# Designing an antibody Fv against a Microviridae nonstructural protein

The target is a nonstructural protein from unclassified Microviridae.

Target sequence: MKHVVCAVRDSAMGAYMRPFFVPSTGMAVRSFSDEVNRKGEDNAIASHPEDYEIWHVADFDDVSGAFVSPDVGCVRLARAKDLVKEAL

Starting Fv: VH: QVQLQESGPGLVKPSETLSLTCTVSGGSVNSYFWNWIRQPPGKGLEWIGYVLVGFLRLYNPSLKSRVSVSVDTSKNQFSLNLGSVTAADTAVYYCAREDDDYDEDDDSSTRTYFDYWGQGTLVTVSS VL: QSALTQPASVSGSPGQSITISCTGTSSDIVNIDGLSWYQQHPGKAPKLMIYDASKRPSGVSNRFSGSKSGNTASLTISGLQAEDEADYYCSSYVDTSKYVFGGGTKLTVL

Computed backbone of the complex, before any changes:
């Protein structure tokens, strides 16, 4: 089975945060949207959505154990600012 | 192949913390959304929250200040803590794996389902 | 109370077909395209029967089928058998970043 490997990118610092496994890019975007809209004091992404993006950085094959880059390189899936729900 | 098993005390006193652990076998806790779901006796199912290992935890707003989920990747486990319990928290507690049917044209997957469940454990809140 | 409404009970005789409905209270919030159905026997964990409104997981009998129309999903059980007597729940991820279950339907096989 193939797992996508995603990471949040801090575009102000130009760095990727620690990557995580997820079954699909769709679930990665949903989890990122959930974090963008999660209330809490320890949530830098929700506090500064203009600075954060969710990226597809690799695929992992759990049969072969291989990490493989996406064919076109790392792919930005979404920007946090575009996922903020207007609840105010 | 994938199996989930809840463990923890079956009796908790009011105002104390309910703590449960789900042990995952036949698969890695590092992938998928891992959920806690509960069912009061004779009642329906209620979603508690999920964890995506390495990224985030999301909780039902009705429980938000009382609930936390933790992960121990070395033991392939995730755990529920529910604080300040009352008799209303008496329920069978299930852990469950969440997956999706991926579609390349779907920008954000909201077509998800719980494909593997633990057997459930009854927790009674009583003095 | 739930964003998903199910009848409290349905009944049928062996060999018949029955249908259990699950209706979203607002089509703007509930995505029935991704709705799932669970079977629960007494004292047992729920079991996934249908996902994405109409798909069957491996190992689930083709007597179970799912469909949708408007904001209503339906679970149909053909060739009803005694072991189909259980509680049935629908579930969906809703637009407010949470999961909801229907109130459940008790199926009685007469």
């Amino acid at each position: 089975m193939k797992h996508v490997v995603c990471a949040v990118r801090d575009s102000a610092m130009g760095a990727y945060m620690r990557p995580f496994f997820v079954p699909s890019t769709g679930m990665a975007v949903r989890s990122f949207s959930d974090e963008v809209n999660r209330k809490g004091e320890d949530n830098a992404i929700a506090s500064h959505p203009e600075d954060y993006e969710i990226w597809h950085v690799a695929d992992f094959d759990d049969v072969s154990g291989a990490f493989v880059s996406p064919d076109v390189g790392c792919v930005r899936l979404a920007r946090a600012k575009d996922l903020v729900k207007e609840a105010l | 192949q994938v199996q989930l098993q809840e463990s923890g005390p079956g009796l908790v006193k009011p105002s104390e913390t309910l703590s449960l652990t789900c042990t995952v076998s036949g698969g890695s806790v590092n992938s998928y959304f891992w959920n806690w779901i509960r069912q009061p006796p004779g009642k329906g199912l209620e979603w508690i929250g999920y964890v995506l290992v390495g990224f985030l935890r999301l909780y039902n707003p009705s429980l938000k200040s009382r609930v936390s989920v933790s992960v121990d990747t070395s033991k392939n486990q995730f755990s529920l803590n529910l604080g300040s319990v009352t008799a209303a928290d008496t329920a069978v507690y299930y852990c469950a794996r969440e997956d999706d049917d991926y579609d390349e044209d779907d920008d954000s997957s909201t077509r998800t389902y719980f494909d593997y469940w633990g057997q459930g454990t009854l927790v009674t809140v009583s003095s | 109370q739930s964003a998903l409404t199910q009848p409290a009970s349905v009944s049928g005789s062996p060999g018949q077909s029955i249908t259990i409905s699950c209706t979203g209270t607002s089509s703007d919030i509930v995505n029935i395209d991704g709705l799932s159905w669970y079977q629960q026997h007494p004292g047992k964990a729920p079991k996934l029967m249908i996902y994405d409104a109409s798909k069957r997981p491996s190992g689930v009998s083709n007597r179970f089928s799912g469909s949708k129309s408007g904001n209503t999903a339906s679970l149909t059980i053909s060739g009803l058998q005694a072991e189909d007597e259980a509680d049935y729940y629908c579930s969906s991820y809703v637009d407010t970043s949470k999961y909801v279950f229907g109130g459940g339907t008790k199926l009685t096989v007469l």

All structures here are modeled, and every binding outcome is a prediction drawn from them rather than a measurement.

## The light-chain edge

Carrying T to D at light-chain position 96 (numbered sequentially along each chain), the first candidate is predicted to bind about as well as the starting design. T96, in CDR-L3, only grazes target K85, and D96 makes no lasting contact despite its complementary charge. The starting design remains the template, the best design so far and the basis of the next candidate.

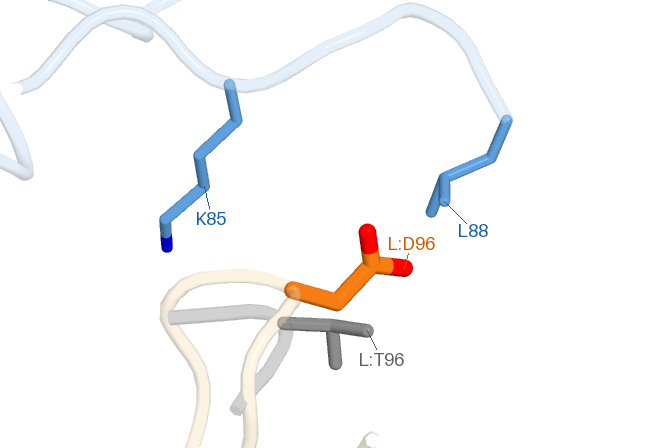
T to D at light-chain position 96, with the old side chain gray, the new one orange, and target K85 and L88 blue. In every panel, a dashed line is a polar contact in that particular model; the description keeps to bonds found in a majority of the models.

In the predictions, T to H at the same position appears neutral. H96 brushes target K85 and L88, while neighboring light-chain D95 gains a salt bridge to K85. Position 96 seems too peripheral for either replacement to matter, and T96 stays.

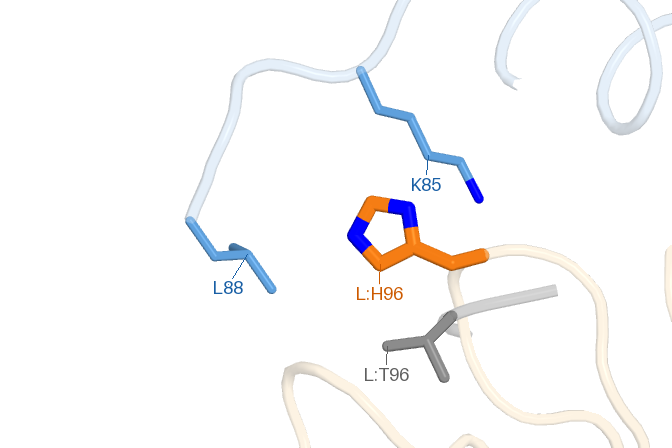
T to H at light-chain position 96, beside target K85 and L88.

## The loops around the target helix

The model suggests that D to Y at heavy-chain position 100, together with Y to F at position 102, greatly loosens binding. In the template's CDR-H3, D100 hydrogen-bonds to target S24 and rests against M27, while Y102 lies against S24. The candidate has no reliable pose and is dropped. Replacing a small hydrogen-bond acceptor with a bulky ring is a plausible cause, but the two effects cannot be separated.

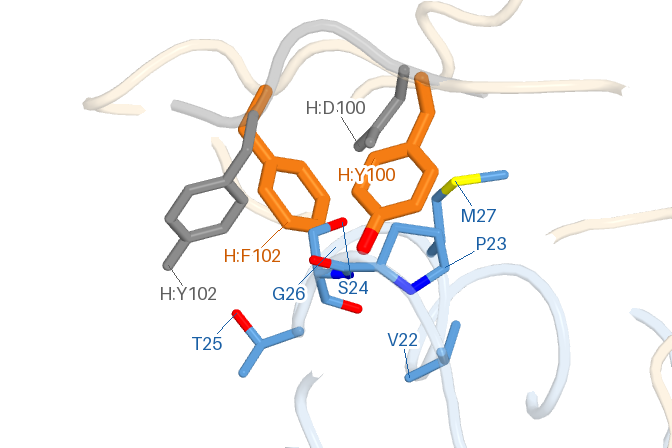
D to Y at heavy-chain position 100 and Y to F at 102, overlaid on the template pose beside target V22 through M27.

With L to P at heavy-chain position 58, the binder's predicted interaction is weaker than the template's. L58, in CDR-H2, sits against target D34, whereas the proline variant cannot be placed with confidence. Proline restricts the backbone and lacks an amide hydrogen, so it may distort this segment. L58 is retained.

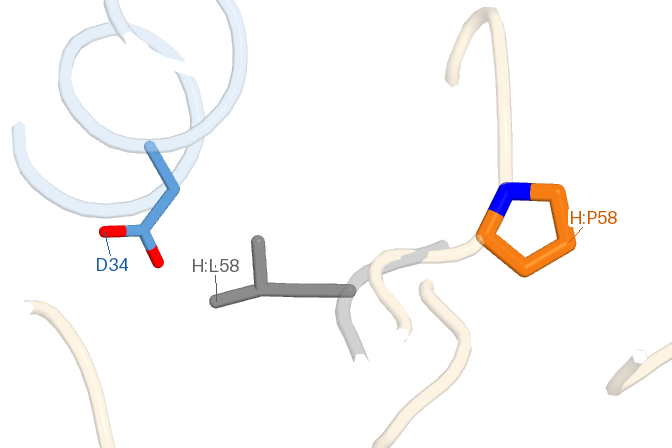
L to P at heavy-chain position 58, overlaid on the template pose near target D34.

Y to I at heavy-chain position 50 appears to compromise predicted binding severely. Y50 hydrogen-bonds to target D34, and isoleucine has neither the hydroxyl nor the reach to do so. That loss is a likely explanation, although the candidate's pose is uncertain. The template keeps Y50.

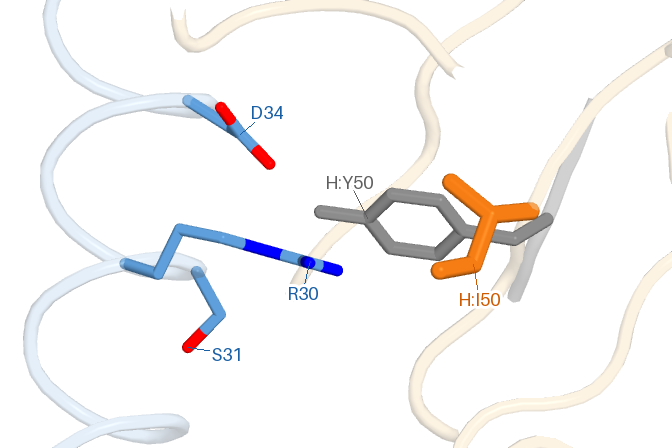
Y to I at heavy-chain position 50, overlaid on the template pose with target R30, S31 and D34.

Modeling suggests that F to D at heavy-chain position 33 loosens binding sharply. F33, in CDR-H1, covers M27, R30 and S31 on the target helix. No dependable pose emerges with aspartate, and the mutation is discarded. Even beside the positive R30, a broad nonpolar ring seems more useful here than a negative charge.

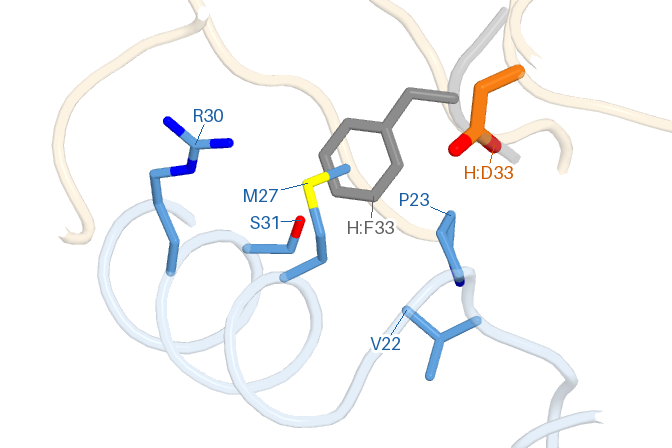
F to D at heavy-chain position 33, with target M27, R30 and S31.

Carrying Y to D at light-chain position 93, the binder is expected to interact far more weakly than the template. Y93 both leans on target R30 and hydrogen-bonds to D34. The new pose is unresolved, but aspartate would remove the ring and could repel D34. Y93 stays.

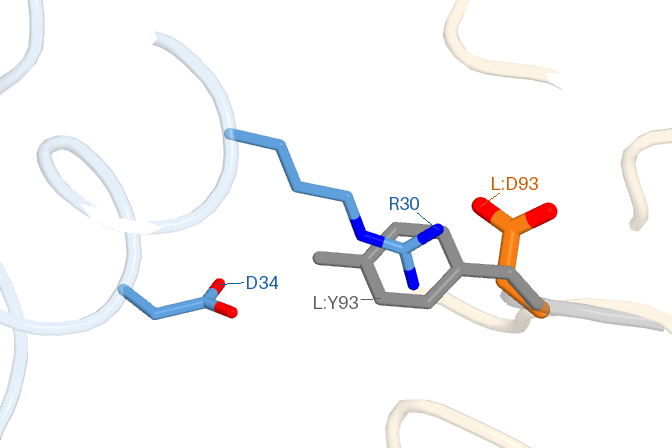
Y to D at light-chain position 93, with target R30 and D34.

## The heavy-chain rim

In the calculations, G to I at heavy-chain position 54 appears to damage binding greatly. G54 only skims target F20, and the variant has no trustworthy pose, so contacts alone do not explain the loss. The CDR-H2 turn may need glycine's small size or backbone freedom, and the template keeps it.

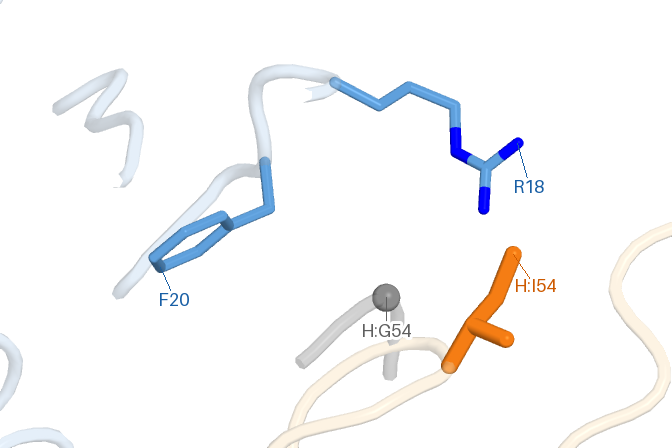
G to I at heavy-chain position 54, near target R18 and F20.

The model suggests that N to Y at heavy-chain position 30, combined with T to I at position 112, loosens binding. N30 has only a marginal contact with target F21, while T112 touches M27 and hydrogen-bonds to R30. Isoleucine's side chain cannot make that bond, but with two mutations and an uncertain pose, neither can be blamed alone. Both are dropped.

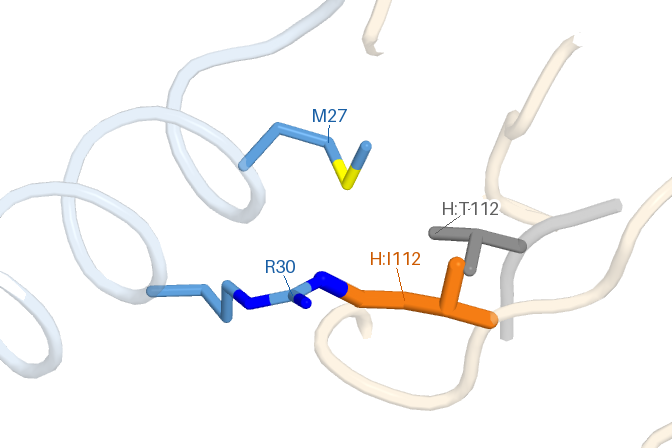
T to I at heavy-chain position 112, with target M27 and R30.

With D to S at heavy-chain position 107, predicted binding matches the template's. Neither side chain holds a steady contact with the target, which probably explains the tolerance. Light-chain D95 again gains a salt bridge to target K85 without evident benefit, and the template is unchanged.

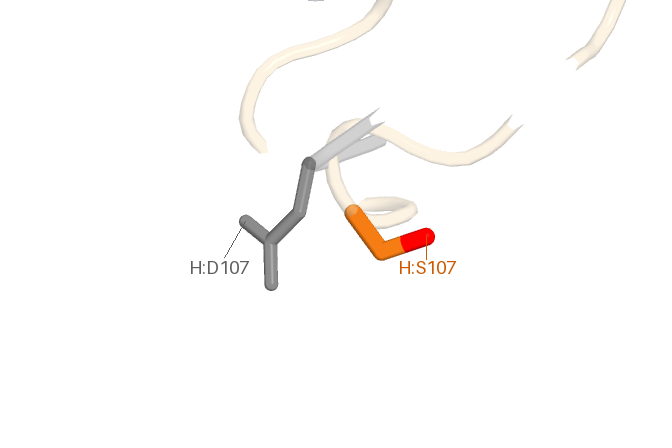
D to S at heavy-chain position 107, with no target residue close enough to show.

## The heavy-chain CDRs at the helix and its flanks

L to S at heavy-chain position 56 appears to boost predicted binding. L56 lies against target S31 and E35, whereas S56 only grazes them, so added contact does not explain the gain. A small polar residue may suit this polar patch better than leucine, which could shield the charged E35 from water. This candidate becomes the template.

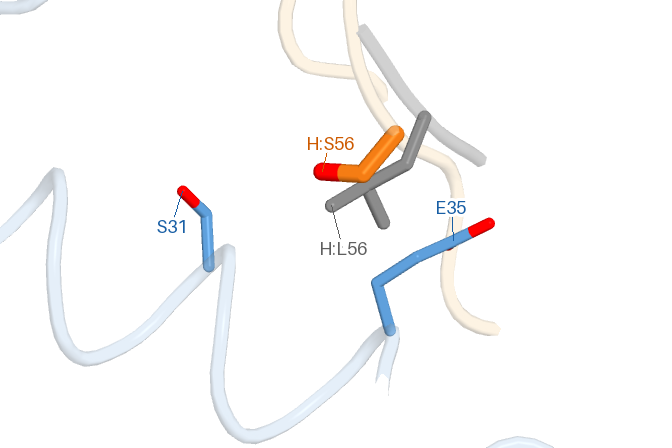
L to S at heavy-chain position 56, beside target S31 and E35.

The modeled complex suggests that S to V at heavy-chain position 31 leaves binding about the same. Serine touches target H3 and hydrogen-bonds to it, while valine keeps only the packing. Nonpolar contact may offset the lost bond. The template retains serine.

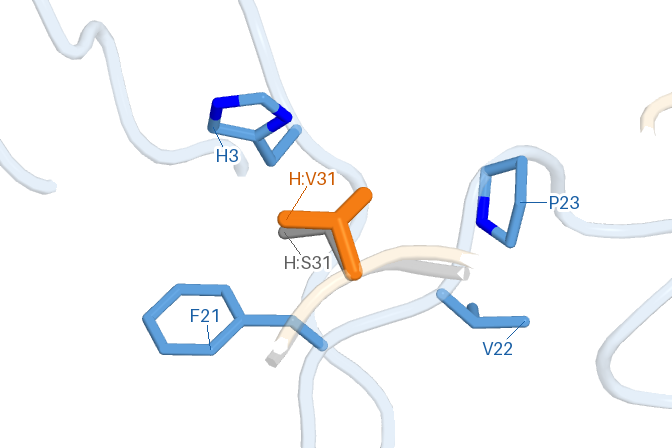
S to V at heavy-chain position 31, with target H3, F21, V22 and P23.

Carrying L to I at heavy-chain position 58, the binder forms a stronger predicted interaction than the template. Both isomers rest against target D34, and the differences lie elsewhere. Heavy-chain Y50 and S56 gain hydrogen bonds to target S31, and light-chain S97 gains packing against D34. Meanwhile, heavy-chain E98, S108 and S109 lose contacts with target M27, V29 and G26, respectively. Isoleucine, branched closer to the backbone, may settle CDR-H2 against the helix where proline may have distorted it. I58 joins S56 in the template.

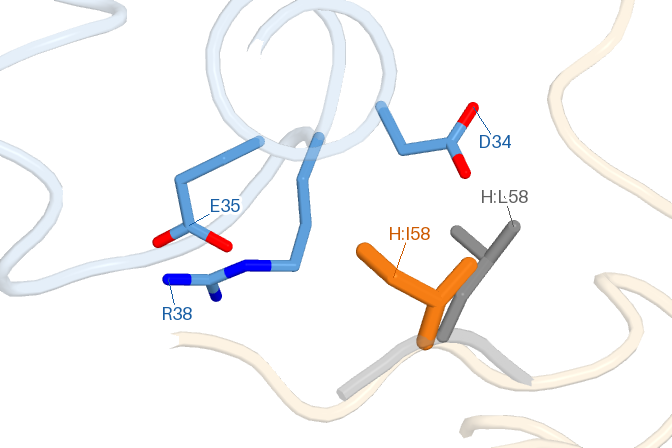
L to I at heavy-chain position 58, with target D34, E35 and R38.

By prediction, S to D at heavy-chain position 109 appears neutral. S109 touches target R30, but D109 makes no stable contact. Light-chain D95 and K98 gain salt bridges to target K85 and D34, respectively, while light-chain S97 loses its hold on D34. These changes may cancel, and the mutation is not kept.

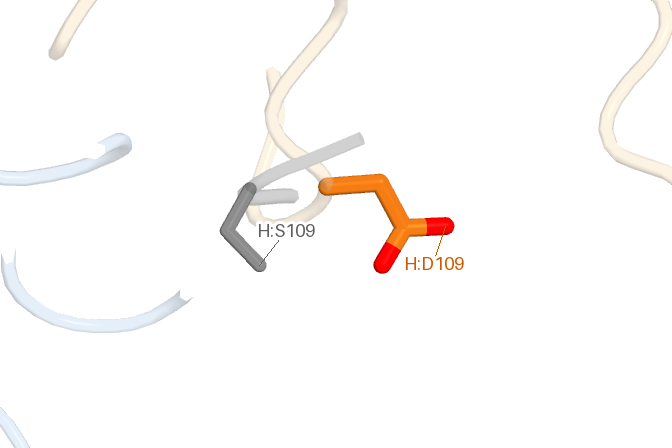
S to D at heavy-chain position 109, with the template overlaid on the new pose and no target residue close enough to show.

The modeled complex suggests that S to V at heavy-chain position 31, paired with Y to D at position 102, tightens binding. V31 trades serine's hydrogen bond to target H3 for packing against H3, F21, V22 and P23, a largely nonpolar patch. D102 gives up tyrosine's contact with target S24, and heavy-chain S109 gains a backbone hydrogen bond to R30. Valine alone is neutral on the earlier template, so the gain could reflect D102, the presence of I58, or a combined effect. Both mutations are kept.

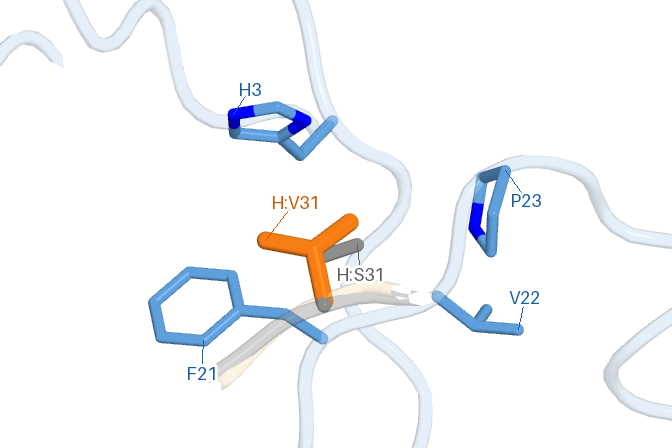
S to V at heavy-chain position 31, shown with target H3, F21, V22 and P23.

## The whole interface

This last candidate is the best overall, with far stronger predicted binding than the start. Its new residues are heavy-chain V31, S56, I58 and D102.

Final Fv: VH: QVQLQESGPGLVKPSETLSLTCTVSGGSVNVYFWNWIRQPPGKGLEWIGYVLVGFSRIYNPSLKSRVSVSVDTSKNQFSLNLGSVTAADTAVYYCAREDDDDDEDDDSSTRTYFDYWGQGTLVTVSS VL: QSALTQPASVSGSPGQSITISCTGTSSDIVNIDGLSWYQQHPGKAPKLMIYDASKRPSGVSNRFSGSKSGNTASLTISGLQAEDEADYYCSSYVDTSKYVFGGGTKLTVL

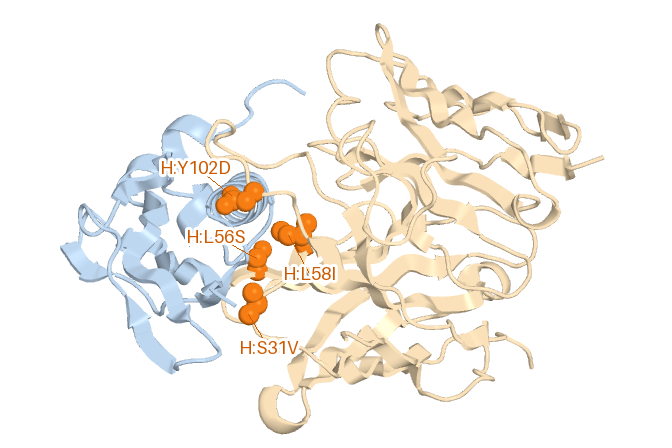
The final complex, with the target pale blue, the binder pale orange and the mutated side chains as orange spheres.

The predictions favor aromatic residues around the target helix: heavy-chain F33 over M27, R30 and S31, with heavy-chain Y50 and light-chain Y93 hydrogen-bonding to D34. In the model, heavy-chain L52 and F55 also cover the nonpolar surface around target F20, while heavy-chain E98 and light-chain Y99 give R30 polar partners, although no candidate tests these positions.

Around this core, the favored heavy chain has glycine at 54, a small polar residue at 56 and isoleucine at 58. It keeps D100 against target S24 and combines V31 with D102. The predictions argue against replacing the core rings with smaller side chains, adding bulk at 54 or placing proline at 58. They also disfavor the heavy-chain pairs Y100 with F102 and Y30 with I112, and show no benefit from extra negative charge at light-chain 96 or heavy-chain 109.